User: The surface in question is a face of a Ground-like domain-containing protein from Onchocercidae, made up of strands, adjoining loops and a helix. The binder is a 78-residue minibinder.

Target sequence: MRKVIIQNIHSNPSTAKRKIQLAMRNKFSGFIDTVCSTKPFNYLINSDLYCEVQQHNITCLVFRQAIR

Starting binder: GRSLTVSLDGDEITIDFEQDGVSVSIPIPSKEDSNKKIVLEFEDGVYPFEIKKKGNILTLTVPGDDPNSTEEIEIELN

Predicted complex (target, then binder):
């Protein structure tokens, strides 16, 4: 999970989010949510699979919601 | 005010706040009466994102123009 985020992270949050979301759907089952932001943020999620990466002044969080 | 872009791309919803540099992608639930909620806390406030699906109608609750405000957007699915 972390490698895929690092490989697709971009300085533009919208571009990074789209690339990461597509790559995650190819590798993991379930509903994958992606958040990318140039601002730091905290989060409250119910997830059994998540990863946060910060690079190039952008933070991306990827997670699979545990509730269907 | 704040510029908000909502787009549908297949089975996911993209919400972009270009002025704030925030981008969120949320998959559309496949089952009726499903809801998803994500709460992000930024330095300028709390950004709740909620998606409810009822039939072919999605109701999105997103951050509004003012801090701590929200707006609802309805989207019809095909």
């Amino acid at each position: 999970m972390r490698k895929v985020i690092i490989q697709n992270i971009h300085s533009n949050p919208s571009t990074a989010k789209r690339k990461i979301q597509l790559a995650m759907r190819n590798k993991f089952s379930g509903f994958i949510d992606t958040v990318c932001s140039t601002k730091p943020f905290n989060y409250l999620i119910n997830s059994d699979l998540y990863c946060e990466v910060q690079q190039h002044n952008i933070t991306c969080l990827v997670f699979r919601q545990a509730i269907r | 005010g704040r510029s908000l872009t909502v787009s549908l791309d297949g089975d996911e919803i993209t919400i972009d706040f270009e002025q704030d540099g925030v981008s969120v992608s949320i998959p559309i639930p496949s089952k009726e009466d499903s809801n998803k909620k994500i709460v992000l806390e930024f330095e300028d406030g709390v950004y709740p994102f909620e998606i409810k699906k009822k039939g072919n109608i999605l109701t999105l609750t997103v951050p509004g123009d003012d801090p701590n405000s929200t707006e609802e957007i309805e989207i019809e699915l095909n």

How firm is our knowledge of this pair?

Advisor: Every structure and binding outcome here is computed rather than measured. The starting design has no reliable modelled position on the target.

User: What affinity change is expected from the binder edits p.Ser34Glu and p.Glu41Met?

Advisor: None to speak of is predicted. Both sit in the binder's fourth strand, and the complex is too uncertain before and after to assign contacts. The starting design stays.

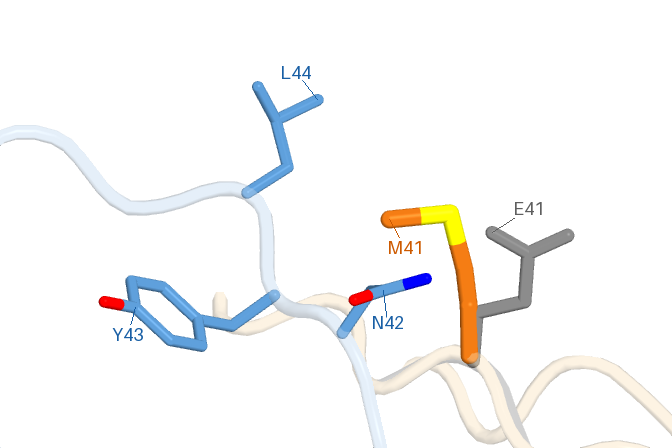
The p.Glu41Met edit near target Asn42, Tyr43 and Leu44, with the old side chain gray, the new one orange and target residues blue. Here and below, any dashes link polar atoms that lie close in one sampled model; a bond that most other predictions lack is treated as absent in the text.

User: How does the variant with p.Thr14Val and p.Glu41Lys rank against the starting design?

Advisor: Below it, in the predictions. The second strand loses a hydroxyl and the fourth has a charge reversed, but without a dependable pose, contacts cannot explain the drop.

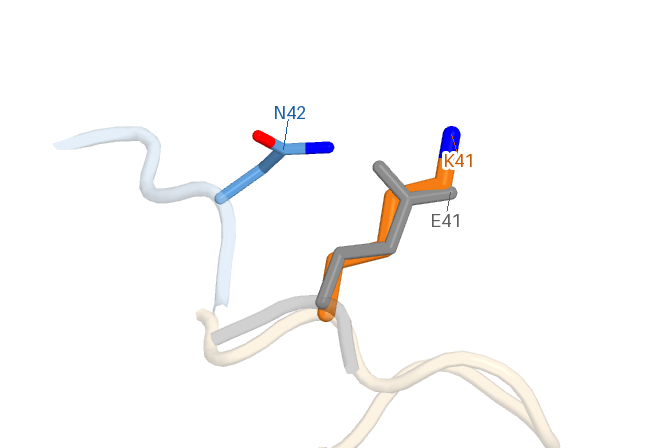
The p.Glu41Lys edit beside target Asn42.

User: Does p.Val39Tyr outperform the starting design?

Advisor: No, it is predicted to underperform. An aromatic ring replaces a small branched side chain in the fourth strand. The placement remains unresolved, so the cause is unclear.

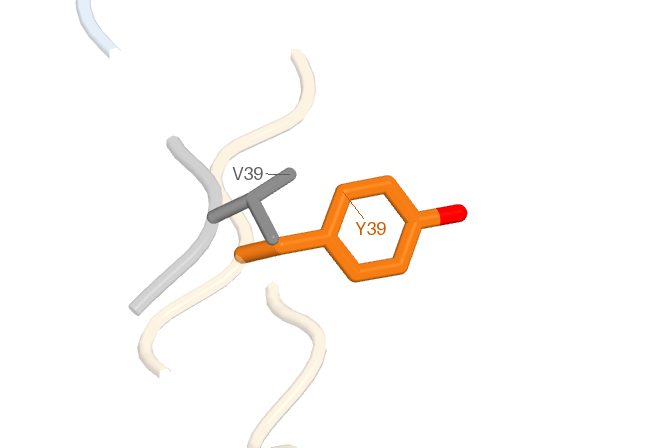
The p.Val39Tyr edit, with no target residue close enough to draw.

User: How does binding fare with p.Glu41Lys and p.Phe42Ala?

Advisor: It is predicted to weaken. The fourth strand undergoes a charge reversal and loses a ring, again with no trustworthy pose to show which matters.

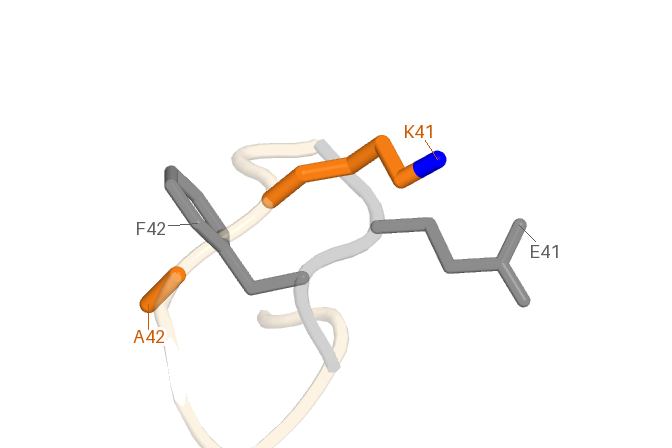
The p.Phe42Ala and p.Glu41Lys edits, with the old binder laid onto the new pose and no target residue close enough to draw.

User: Would p.Ser23Tyr make the complex more or less stable?

Advisor: More stable, by prediction, and a credible pose emerges. In the binder's third strand, Tyr23 lies against target Pro13, Ser14, Lys17 and Cys36, and forms a backbone hydrogen bond with Cys36. The ring may help by covering the helix surface beside that strand pairing. This becomes the best design so far.

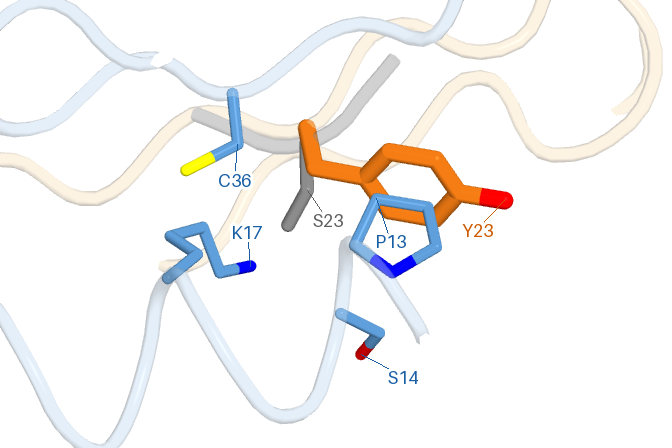
The p.Ser23Tyr edit with target Pro13, Ser14, Lys17 and Cys36.

User: What does p.Ile38Val do to the affinity of that design?

Advisor: A decrease is expected. Ile38, in the binder's fourth strand, rests on target Phe63. Valine is a carbon shorter and may reach that ring less well, though the variant's pose is too uncertain to tell.

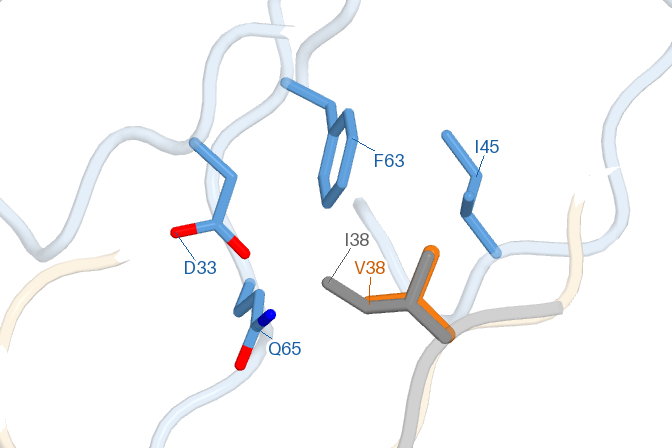
The p.Ile38Val edit among target Asp33, Ile45, Phe63 and Gln65.

User: Where does p.Gly21Leu rank against the best design so far?

Advisor: Lower in predicted binding, with no clear placement. The backbone of binder Gly21 hydrogen-bonds to target Ser37 and Thr38. Glycine allows loop shapes that leucine resists, which may be what these bonds require.

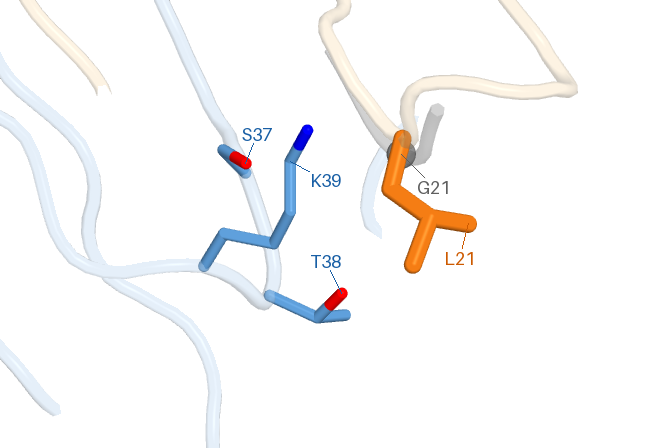
The p.Gly21Leu edit near target Ser37, Thr38 and Lys39.

User: Does p.Asp11Tyr beat the best design so far?

Advisor: No, it is predicted to do far worse. Asp11, in a binder loop, forms a salt bridge with target Arg25. Tyrosine has no charge to offer, and the model no longer settles on a pose.

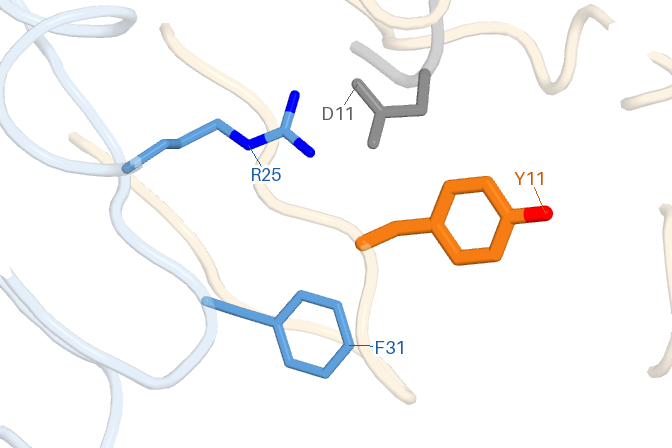
The p.Asp11Tyr variant laid onto the earlier design's pose, with target Arg25 and Phe31.

User: Does binding survive p.Phe42Leu intact?

Advisor: No, modelled binding weakens and the pose becomes doubtful. Binder Phe42, in the fourth strand, nestles against target Ser37, Lys39 and Phe41. Leucine is also hydrophobic, so the ring's size or flat shape probably matters.

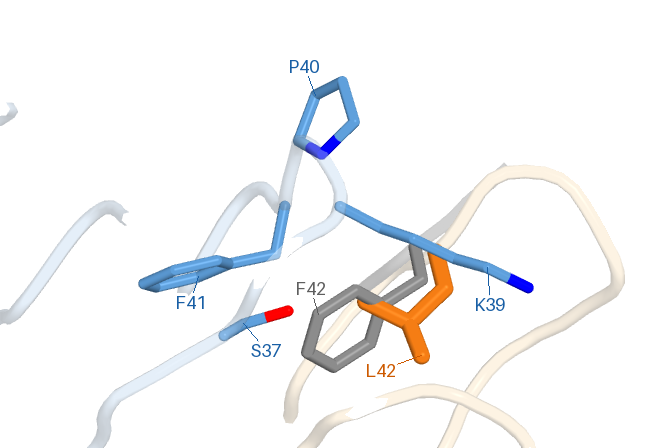
The p.Phe42Leu edit with target Ser37, Lys39, Pro40 and Phe41.

User: With p.Leu40Val and p.Glu41Trp, is the complex more or less stable?

Advisor: Less stable in the model, and without a convincing pose. Binder Leu40 touches target Val35 and Phe41, while Glu41 pairs its backbone with target Asn42. Shortened hydrophobic reach or added bulk could be responsible, and the two cannot be separated.

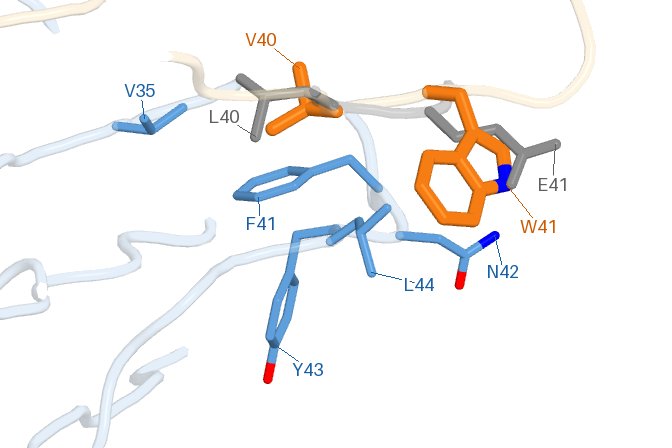
The p.Glu41Trp and p.Leu40Val edits with target Val35, Phe41, Asn42, Tyr43 and Leu44.

User: What is the expected affinity change for p.Asp11Phe?

Advisor: A large predicted decrease. As with tyrosine, the acid that pairs with target Arg25 is gone and the placement turns uncertain. Losing the charge may hurt, or a ring may suit this loop poorly.

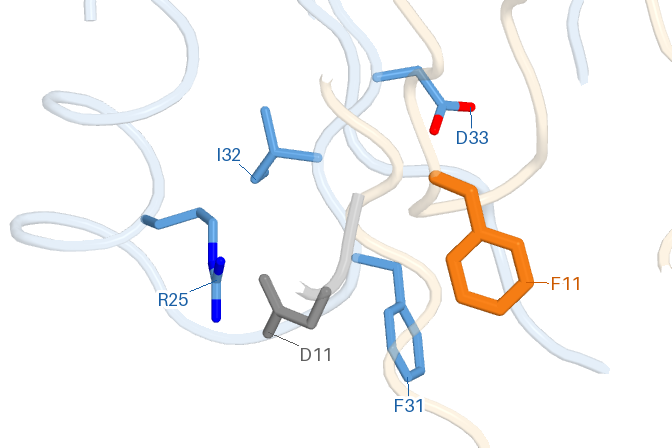
The p.Asp11Phe variant laid onto the earlier design's pose, with target Arg25, Phe31, Ile32 and Asp33.

User: How should p.Pro27Arg be ranked against the best design so far?

Advisor: Far above it in predicted binding, so it is carried forward. Pro27, in the binder's third strand, lies on target Phe31, Ile32 and Asp33. Arg27 instead contacts Gln21, Arg25 and Phe31, and its backbone hydrogen-bonds to Asp33. Proline lacks a backbone NH, so replacing it plausibly improves strand pairing, despite the like charge of target Arg25 nearby.

Elsewhere, binder Glu18 gains a hydrogen bond to target Ser14 and a salt bridge with Lys17, and binder Glu12 shifts from target Gln21 to Phe31. Binder Asp11 loses its bridge to Arg25, so that pairing appears dispensable here.

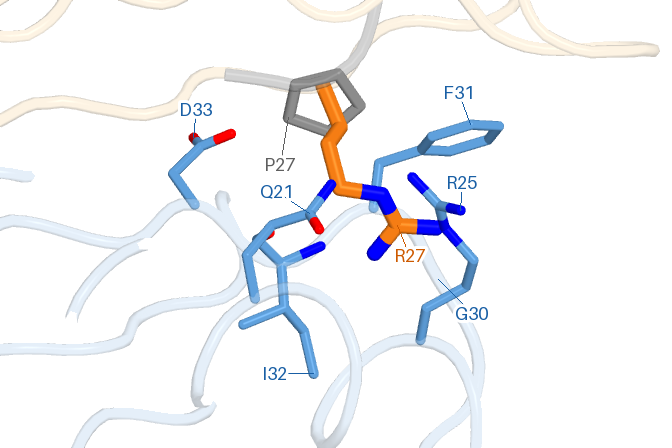
The p.Pro27Arg edit with target Gln21, Arg25, Phe31, Ile32 and Asp33.

User: Does the variant with p.Tyr23Ser and p.Lys36Glu outperform that design?

Advisor: Yes, it is predicted to, and it becomes the best design so far. Restored Ser23 keeps the backbone bond to target Cys36 and still touches Pro13 and Lys17, but no longer Ser14. In the fourth strand, binder Lys36 contacts target Gln65 and forms a salt bridge with Asp33. Glu36 hydrogen-bonds to Gln65 but puts a like charge near Asp33.

The binder's Arg27 gains a backbone bond to target Gln65 and its Val39 meets target Leu44, while its Asp20, Gly21 and Ile38 lose contacts with target Lys39, Ser37 and Asp33, respectively. These trades do not clearly explain the gain, and neither edit can be credited alone.

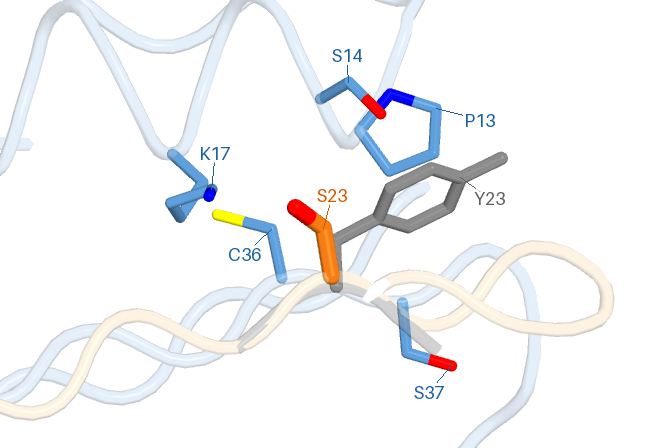
The p.Tyr23Ser edit with target Pro13, Ser14, Lys17, Cys36 and Ser37.

User: Does binding stay intact with p.Glu41Met alone?

Advisor: Yes, predicted binding is about the same, and Glu41 is kept. Both residues touch target Asn42 and pair with its backbone. Methionine also reaches target Tyr43 and Leu44 without evident benefit, suggesting that the backbone does most of the work here.

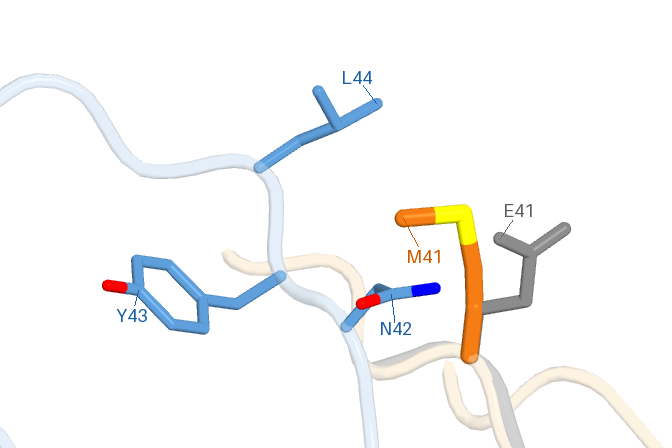
The p.Glu41Met edit with target Asn42, Tyr43 and Leu44.

User: Would p.Glu18His with p.Ser23Trp leave the complex more or less stable?

Advisor: Less stable, the prediction says. In the binder's second strand, His18 makes no lasting contact, giving up the glutamate's bonds to target Ser14 and Lys17. Trp23 keeps the backbone bond to target Cys36 and touches Pro13 and Ser14, but leaves Lys17. Binder Glu32 gains a salt bridge with target Arg68. Looser contact with Lys17 may be the cost, and both edits contribute to that.

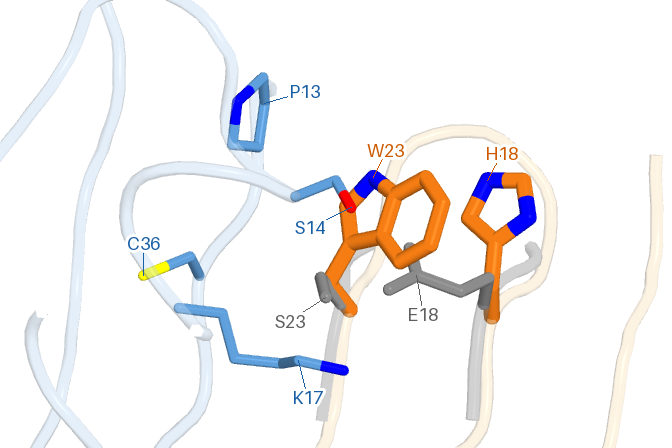
The p.Ser23Trp and p.Glu18His edits with target Pro13, Ser14, Lys17 and Cys36.

User: What affinity change is expected for p.Lys37Tyr?

Advisor: Essentially none is predicted, and Lys37 stays. Either side chain at this fourth-strand position only grazes target Leu44, which probably explains the indifference.

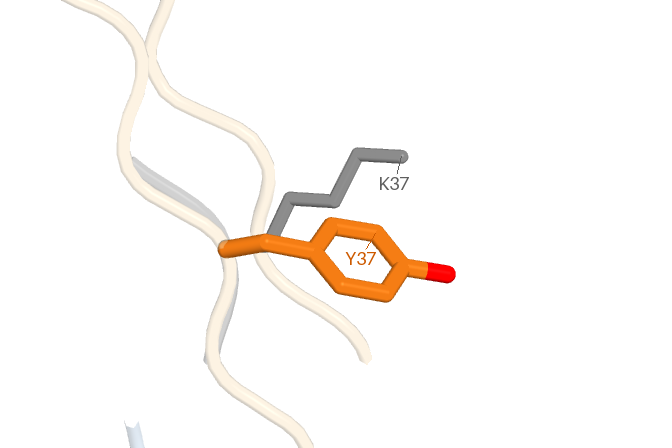
The p.Lys37Tyr edit, with no target residue close enough to draw.

User: Which design comes out best overall?

Advisor: The one carrying p.Pro27Arg and p.Lys36Glu, with serine back at position 23. It is predicted to bind far better than the start, through a confidently modelled interface.

Its sequence: GRSLTVSLDGDEITIDFEQDGVSVSIRIPSKEDSNEKIVLEFEDGVYPFEIKKKGNILTLTVPGDDPNSTEEIEIELN

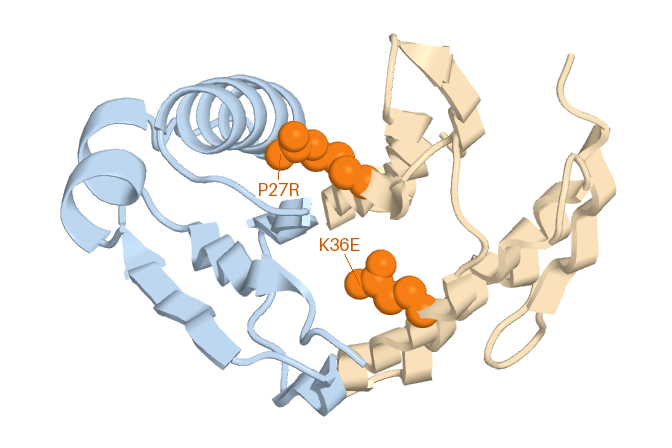
The final complex, with the target pale blue, the binder pale orange and side chains that differ from the start as orange spheres.

User: What does this target want from a binder?

Advisor: The predictions favor backbone pairing along its exposed strands. Binder Gly21, Ser23, Ser25 and Arg27 bond to target Thr38, Cys36, Thr34 and Asp33, while binder Val39 and Glu41 pair with target Leu44 and Asn42. Glycine suits position 21, and arginine suits 27 far better than proline. Position 23 can be serine or tyrosine, depending on the surrounding design.

They also favor full-sized hydrophobic side chains: binder Ile38 on target Phe63, Leu40 on Val35 and Phe41, and Phe42 also on target Phe41. Around this core, binder acids meet target bases, with Glu12 at Arg25, Asp16 and Glu18 at Lys17, and Asp44 at Lys39, though none is tested alone. Binder Glu36 supplies a hydrogen bond to target Gln65.

Position 37 tolerates tyrosine and 41 tolerates methionine, without predicted gain. The changes to avoid, on these predictions, are rings at 11, bulk at 21, proline at 27 and smaller side chains at 38 or 42.